# Tuning a minibinder against a restriction endonuclease S subunit

The starting design is a 66-residue minibinder that lays two helices, joined by a short loop, across a surface made mostly of loops. Its target is restriction endonuclease subunit S from Bacillota, possibly a single domain of it. All structures and binding outcomes here are computed predictions, not measurements.

Target sequence: MTDKTMPALRFRGFYDAWEQRKLDTIFKKIRNAFVGTATPYYVDRGHFYLESNNIKNGQINRDTEVFINDVFYNQQTDKLLHTGDIVMVQSGHVGHTAVIPSELNETAAHALIVFTNYKEATDPFFLNYQFQTYKAKRKLETITTGNTIKHILSSAMKEFFVDYPSFKEQKKLVHYSNNSTT

Starting binder: NPKAERVAELKAIIKSLLKIIEYLQNQGDDDDEMDAKVDALIDLLLEVQDEALQLEIEIAEDAARQ

Here is the predicted structure of the unmutated complex.
């Protein structure tokens, strides 16, 4: 039985306590992107390669871009990102997340935690917004390790709990957040 | 210097871990047991990298006190 919480503010018609769920029950796969040496494969023109510098303020940022050649890209086919996946910065400025948009479907990534293959209907933006809350950031700090280089282990994220309302309510909360930030 | 010897050991471990991880990540197999092994090795790599860097900083601090 997971813990339940009651949000301070609820949409009308939604009165159930929010279930808390382990991420390992929401995603079939929580894995690491490629962490080996990629720099020999960098080219001026090729496939965009997503790195930790590309995750800022809860979204993808392409102010800096790195590209990889076809040979290395084709070696990554079993590790490509897909639309709706969530990525998290694993080392350095840890815990920053983004949802993978459709234009980055089948993009290769470096040294990120990848949350993929949803087990049930889930709004990726709901989860992404949750990771950006103060509550979530404090929880992420408790599982952040390292003395000199802060990092979050992928195994720790498998055990991480999130508030997980019905899909219908997730969609409403995302709609509300989008209108509030516009 | 014992700290310098430990750093050399850790760097050798890092090099070996990277080779093993790259080999496993390049097998292209959607195997949950293999994925778990890769995740565990990357977790270990991160811990060893942090220890090595911490010791390098301590060596530099010790040298500055001389």
């Amino acid at each position: 039985m997971t813990d339940k919480t009651m949000p301070a503010l609820r949409f009308r018609g939604f009165y159930d306590a929010w279930e808390q769920r382990k991420l390992d029950t929401i995603f079939k796969k929580i894995r690491n992107a490629f962490v080996g040496t990629a720099t020999p494969y960098y080219v001026d023109r090729g496939h965009f390669y997503l790195e930790s510098n590309n995750i800022k303020n809860g979204q993808i940022n392409r102010d800096t871009e790195v590209f990889i050649n076809d040979v290395f890209y084709n070696q990554q086919t079993d590790k490509l990102l897909h639309t709706g996946d969530i990525v998290m910065v694993q080392s350095g400025h840890v815990g920053h997340t983004a949802v993978i948009p459709s234009e980055l479907n089948e993009t290769a990534a470096h040294a990120l935690i990848v949350f993929t293959n949803y087990k049930e209907a889930t709004d990726p933006f709901f989860l992404n917004y949750q990771f950006q809350t103060y509550k979530a950031k404090r929880k992420l700090e408790t599982i952040t390790t390292g003395n000199t280089i802060k990092h979050i282990l992928s195994s720790a994220m498998k055990e991480f709990f999130v508030d997980y309302p019905s899909f219908k309510e997730q969609k409403k909360l995302v709609h509300y957040s989008n209108n509030s930030t516009t | 210097n014992p700290k310098a010897e430990r750093v050399a050991e850790l760097k050798a471990i890092i090099k070996s871990l990277l080779k093993i991880i790259e080999y496993l990540q390049n097998q292209g197999d959607d195997d949950d047991e293999m994925d778990a092994k890769v995740d565990a090795l990357i977790d270990l790599l991160l811990e060893v990298q942090d220890e090595a860097l911490q010791l390098e900083i301590e060596i530099a601090e010790d040298a500055a006190r001389q």

On the binder's first helix, Glu22 rests against target Phe34 and Gly36, while Gln25 hydrogen-bonds to the target backbone at Ala33 and Val35. Binder Asp30 and Asp35 both form salt bridges with target Lys29. Along the second helix, Asp39 engages target Asn32 and Lys158, Asp43 bonds to target Ser154 and Ser155, and Asp50 holds the target backbone from Asn147 to Ile149.

Each mutant carries its swaps on the incumbent, the best binder so far, and is compared with it.

## 1. Asp39 to Tyr and Asp50 to Ser

Is Asp39 to Tyr, together with Asp50 to Ser, deleterious to binding? Yes, predicted binding is worse, and the starting design stays. These second-helix aspartates anchor separate patches: Asp39 at target Asn32 and Lys158, Asp50 along the target loop from Gly146 to Ile149. The mutant cannot be placed reliably. Losing two carboxylates is a plausible cause, but neither swap can be blamed alone.

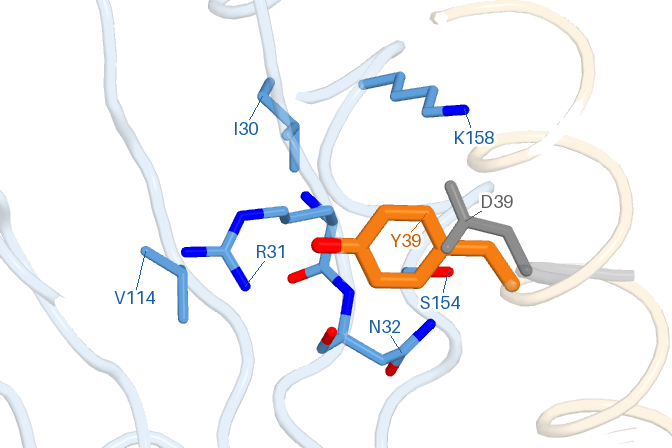
Asp39 to Tyr, laid onto the earlier pose near target Asn32 and Lys158, with the old side chain gray, the new one orange and target residues blue. In every panel, a dashed line is a polar contact in that particular model; the discussion ignores those that don't recur across predictions.

## 2. Gln54 to Ile

Would replacing the incumbent with the Gln54 to Ile mutant improve binding? No, it is predicted to be a lateral change. Late in the second helix, Gln54 hydrogen-bonds to target Thr148, which the nonpolar isoleucine only grazes. Other contacts shift both ways, including a new bond from binder Asp39 to target Ser154. The glutamine's bond appears dispensable.

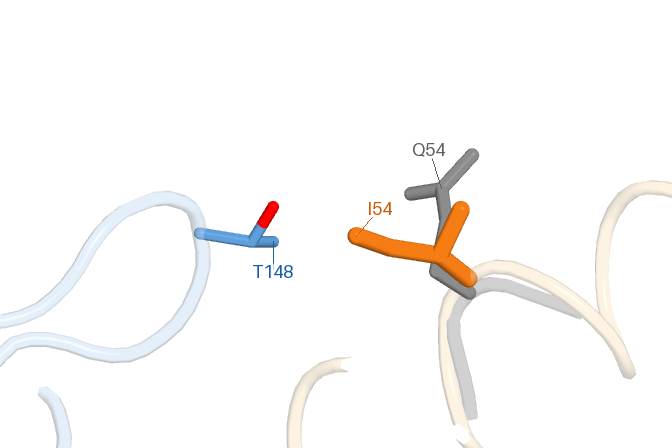
Gln54 to Ile beside target Thr148, with the old binder laid onto the new pose.

## 3. Ile42 to Gly

Is Ile42 to Gly a swap you would regret ordering? Not really; predicted binding is about the same. Midway along the second helix, Ile42 sits against target Asn32 and Val35, whereas glycine scarcely reaches Asn32. Binder Glu22 and Gln25 also lose some contacts, but Ile21 now meets target Val35, which may compensate.

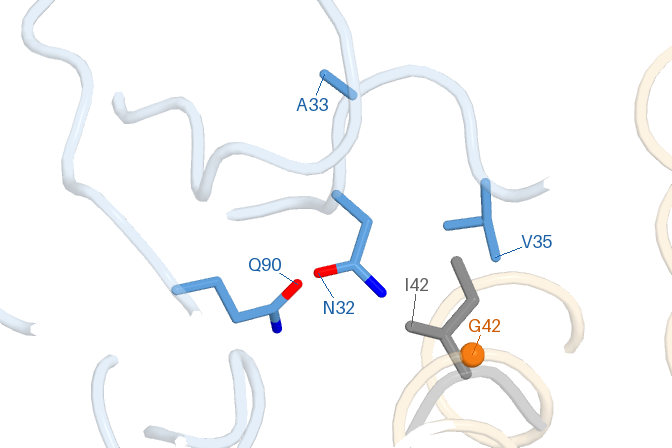
Ile42 to Gly near target Asn32, Ala33, Val35 and Gln90.

## 4. Asp35 to Glu

Should the Asp35 to Glu mutant be considered a downgrade? No, it is modelled as essentially a lateral move. Early in the second helix, the longer acid gives up the salt bridge to target Lys29 and leans on target Arg31. Binder Asp30 still pairs with that lysine, perhaps making a second bridge unnecessary.

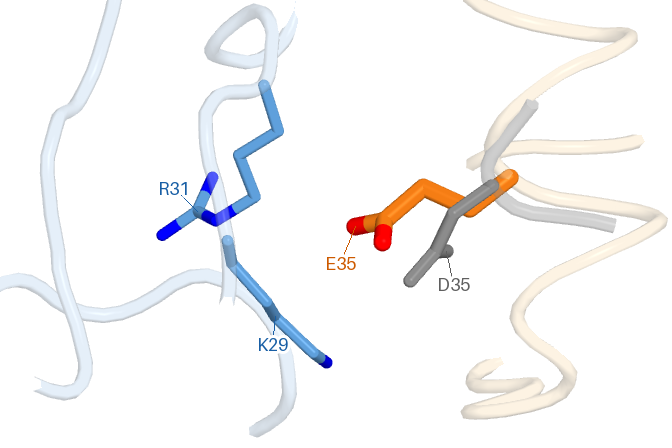
Asp35 to Glu with target Lys29 and Arg31.

## 5. Leu46 to Phe

Would Leu46 to Phe tighten or loosen the grip on the target? Likely neither, according to the prediction. Leucine and phenylalanine both lie against target Gln90 and His151 from the middle of the second helix. There seems to be room for a ring, but no reward for extra hydrophobic bulk.

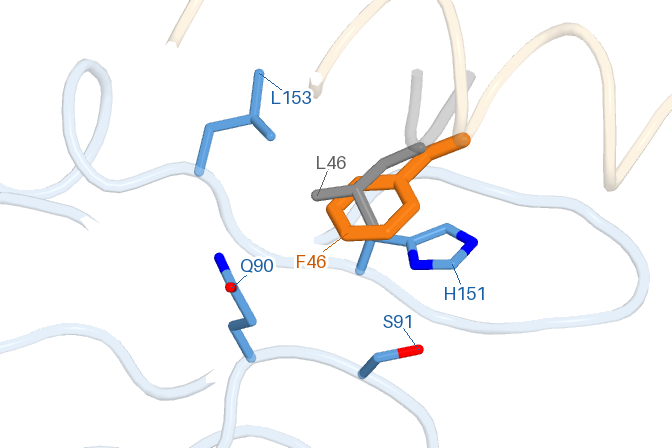
Leu46 to Phe among target Gln90, Ser91, His151 and Leu153.

## 6. Gly28 to Asn

How does the Gly28 to Asn mutant compare with the incumbent in affinity? The two match closely in predicted affinity. In the binder's loop, glycine only brushes target Asp78, while asparagine hydrogen-bonds to that residue's backbone and to target Thr77. However, binder Asp29 also comes close to target Asp78, and repulsion between the acids may cancel the gain.

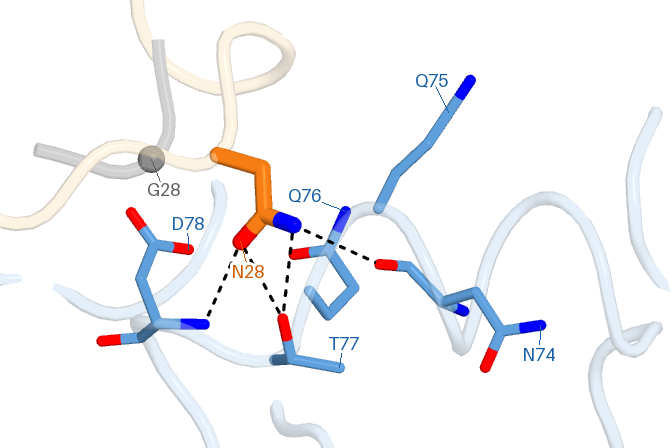
Gly28 to Asn beside the target stretch from Asn74 to Asp78.

## 7. Gln25 to Trp

Is Gln25 to Trp deleterious to binding? No, it is predicted to be neutral. This first-helix position loses its hydrogen bonds to target Ala33, Val35 and Lys79. The broad indole ring instead lies against target Ala33, Phe34 and Lys79, so added surface contact may make up for the lost polar bonds.

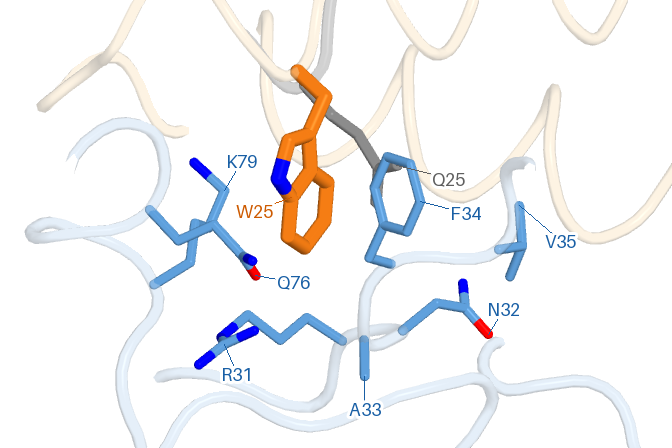
Gln25 to Trp near target Ala33, Phe34, Val35 and Lys79.

## 8. Gln25 to Ile

Would adopting the Gln25 to Ile mutant improve binding? No, it is a predicted setback. Glutamine bonds to the target backbone at Ala33 and Val35; with isoleucine, no dependable bound arrangement emerges. This short, branched side chain probably offers neither glutamine's hydrogen bonds nor enough surface to replace them as tryptophan might.

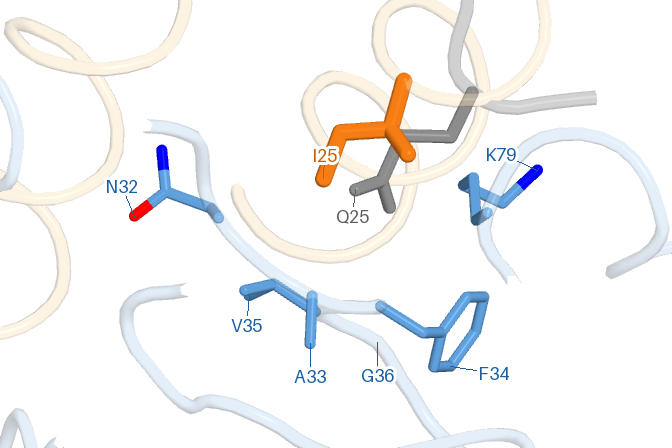
Gln25 to Ile near target Ala33, Phe34, Val35 and Lys79.

## 9. Asp39 to Glu

Would you regret ordering Asp39 to Glu? Not really; computed binding is essentially unchanged. Glutamate drops the hydrogen bonds to target Asn32, but touches and bonds to target Ser154 and keeps the salt bridge to target Lys158. The site seems to accept a longer side chain when the negative charge is preserved.

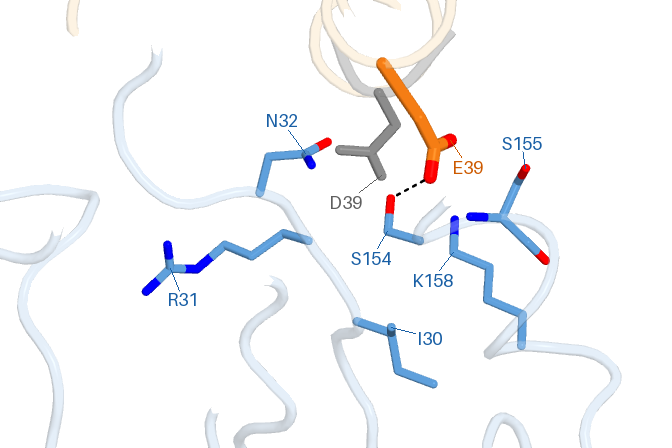
Asp39 to Glu among target Asn32, Ser154 and Lys158.

## 10. Asp39 to Lys

Does the Asp39 to Lys mutant count as a downgrade? Yes, a large one in predicted binding. Aspartate bonds to target Asn32 and pairs with target Lys158, whereas the mutant has no trustworthy placement. A positive charge facing that lysine is likely to be repelled. Together with the tolerated glutamate, this suggests that position 39 needs an acid.

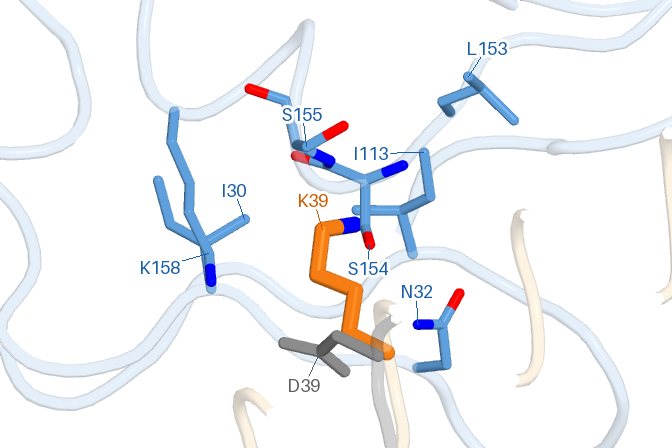
Asp39 to Lys, laid onto the earlier pose near target Asn32, Ser154 and Lys158.

## 11. Glu47 to Asp

Would Glu47 to Asp tighten or loosen the grip? Neither is expected. On the second helix, Glu47 hardly meets target His151 and Leu153, while the shorter aspartate hydrogen-bonds to the histidine. Binder Ile21, Asp39 and Asp50 also gain contacts. Why these additions bring no benefit is unclear from the structure.

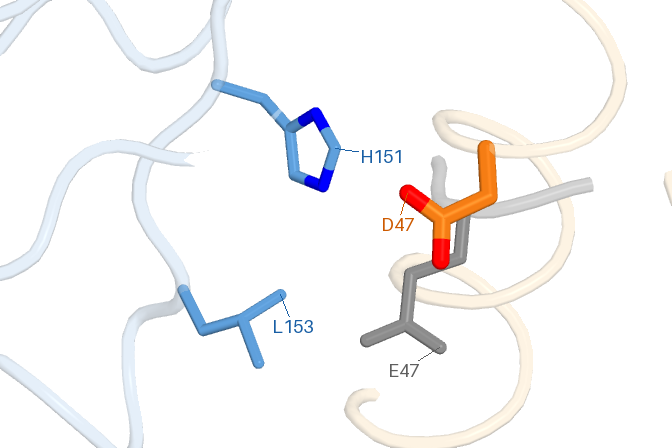
Glu47 to Asp with target His151 and Leu153.

## 12. Gly28 to Lys

How does the Gly28 to Lys mutant compare in affinity? It is predicted to match the incumbent closely. Glycine's glancing contact with target Asp78 gives way to lysine resting on target Gln75. With asparagine also neutral, this loop position looks permissive.

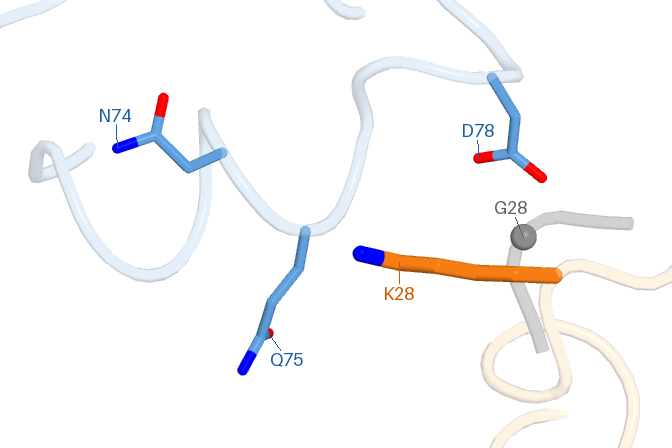
Gly28 to Lys near target Asn74, Gln75 and Asp78.

## 13. Asp30 to Glu

Does Asp30 to Glu harm binding? No, the modelled effect is neutral. Either acid reaches from the binder's loop to form a salt bridge with target Lys29, and binder Ile21 picks up contact with target Val35. A flexible loop and a long lysine can probably absorb one extra methylene group.

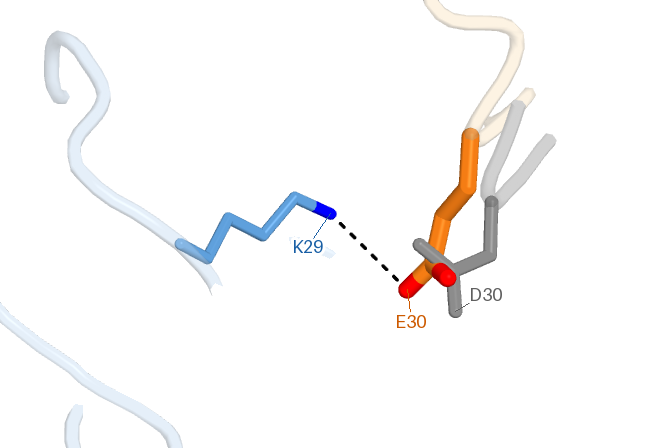
Asp30 to Glu beside target Lys29.

## 14. Ile57 to Asn

Would switching to the Ile57 to Asn mutant improve binding? No, the prediction is a lateral change, so the starting design is still the incumbent. Far along the second helix, Ile57 rests on target Thr148, which asparagine only skims. Hydrophobic contact at this edge of the interface appears to contribute little.

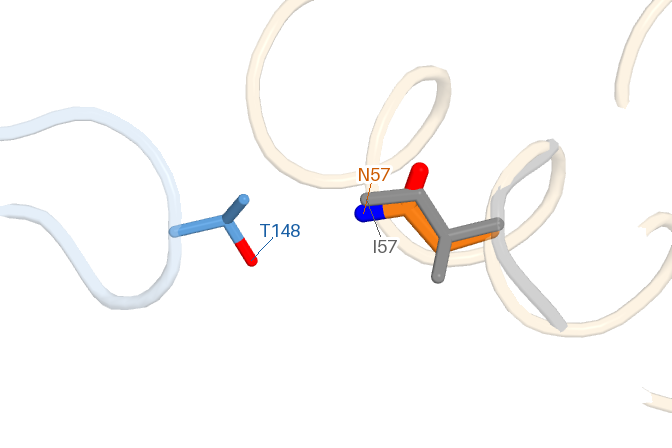
Ile57 to Asn beside target Thr148, with the old binder laid onto the new pose.

## 15. Leu46 to His

Is Leu46 to His a swap you would regret ordering? No, it improves predicted binding, and this mutant becomes the incumbent. Leucine touches target Gln90 and His151; histidine keeps only the latter. Elsewhere, binder Asp39 gains hydrogen bonds to target Ser154 and Ser155, and binder Asp50 settles against target Asn147. Since phenylalanine is neutral here, a ring alone seems insufficient. The smaller, polar imidazole may suit these polar surroundings and let the helix seat better.

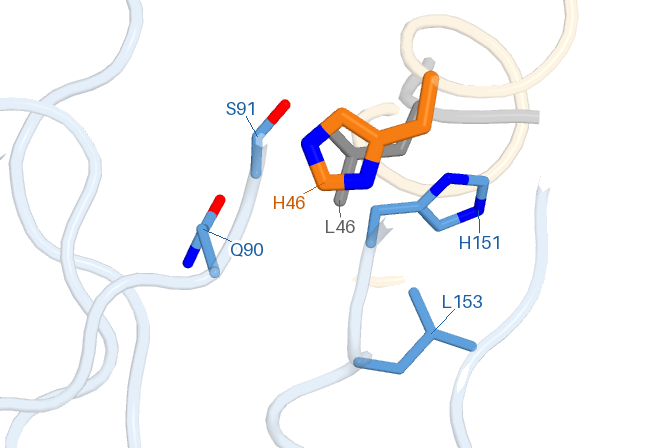
Leu46 to His among target Gln90, Ser91, His151 and Leu153.

## 16. Ile42 to Val

Should Ile42 to Val, added to the His46 incumbent, be considered a downgrade? No, it is a predicted upgrade and is carried forward. One carbon smaller, valine lets go of target Asn32 but stays against target Val35, and binder Asp39 gains a bond to the backbone of target Ser155. Valine may give that aspartate room while keeping hydrophobic contact that glycine cannot supply, although glycine was tried only alongside Leu46.

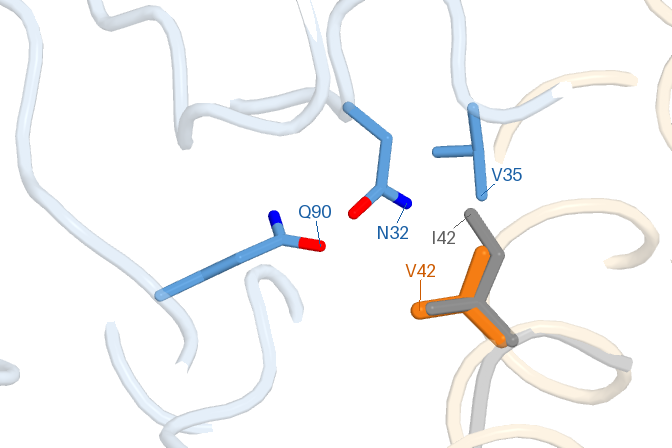
Ile42 to Val near target Asn32, Val35 and Gln90.

## 17. Glu22 to Tyr

Would Glu22 to Tyr tighten or loosen the grip? It is predicted to loosen it greatly, and the incumbent stays. Both side chains lie against target Phe34 from the first helix, and the only loss elsewhere is the bond from binder Asp39 to the backbone of target Ser155. Added bulk or lost charge may matter, but the contacts do not explain so large a drop.

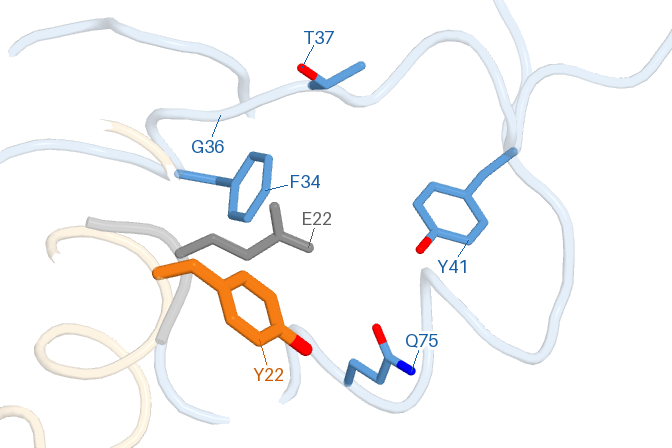
Glu22 to Tyr near target Phe34, Gly36, Thr37 and Tyr41.

## 18. Asp31 to Ser and Leu53 to Ala

How does a mutant with both Asp31 to Ser and Leu53 to Ala compare in affinity? It is predicted to outperform the incumbent, and both swaps are kept. Loop position 31 makes only faint contact with target Lys29 before and after, and on the second helix alanine meets target Thr148 and Ile149 as leucine does.

The changes appear elsewhere. Binder Glu22 bonds to target Tyr41, the backbone of binder Asp30 bonds to target Lys29, and binder Ile57 rests on target Thr148. Meanwhile, binder Asp39 loses its bonds to the target backbone at Ser154 and Ser155, and binder Asp50 loses its packing against target Thr148. A smaller residue at 53 may let the binder resettle, but neither swap can be credited alone.

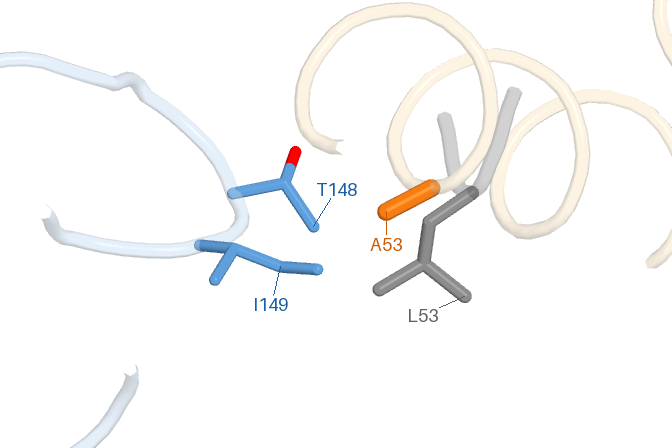
Leu53 to Ala beside target Thr148 and Ile149.

## The resulting design

The best design overall carries Asp31 to Ser, Ile42 to Val, Leu46 to His and Leu53 to Ala. Its predicted binding is far better than the starting design's, and its interface is modelled with confidence.

Final binder: NPKAERVAELKAIIKSLLKIIEYLQNQGDDSDEMDAKVDALVDLLHEVQDEAAQLEIEIAEDAARQ

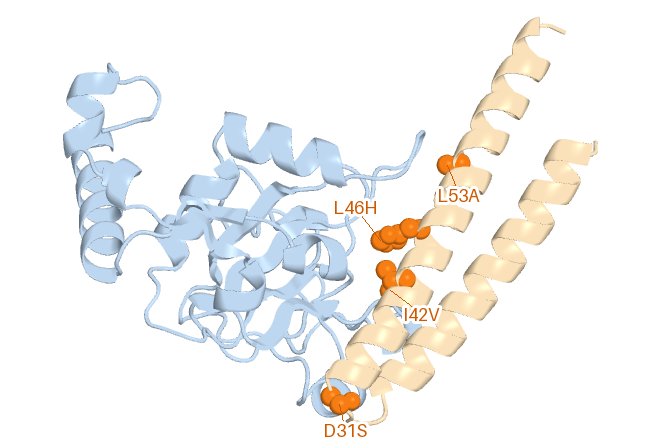
The whole final complex, with the target pale blue, the binder pale orange and the side chains that differ from the start as orange spheres.

## What this target wants from a binder

The predictions favor polar anchors on the second helix. Position 39 wants an acid, and in the final design its aspartate bonds to target Asn32, Ser154 and Ser155. Binder Asp50 holds the target backbone from Asn147 to Ile149 and looks worth keeping, though it is never changed alone. Between them, valine is favored at 42, against target Val35, and histidine at 46, where it ends up both touching and hydrogen-bonding to target His151. Alanine at 53 and serine at 31 are supported only as a pair.

On the first helix, Leu18 and Ile21 cover target Val35 in the final model. The predictions favor keeping Glu22 beside target Phe34 and Tyr41, and giving position 25 either glutamine's hydrogen bonds or tryptophan's broad face. Binder positions 28, 30, 35, 47, 54 and 57 accept the swaps tried without benefit, so an extra contact is no guarantee of progress.

The swaps to avoid are Asp39 to Lys and Glu22 to Tyr above all, followed by Gln25 to Ile and the joint replacement of Asp39 and Asp50 with tyrosine and serine.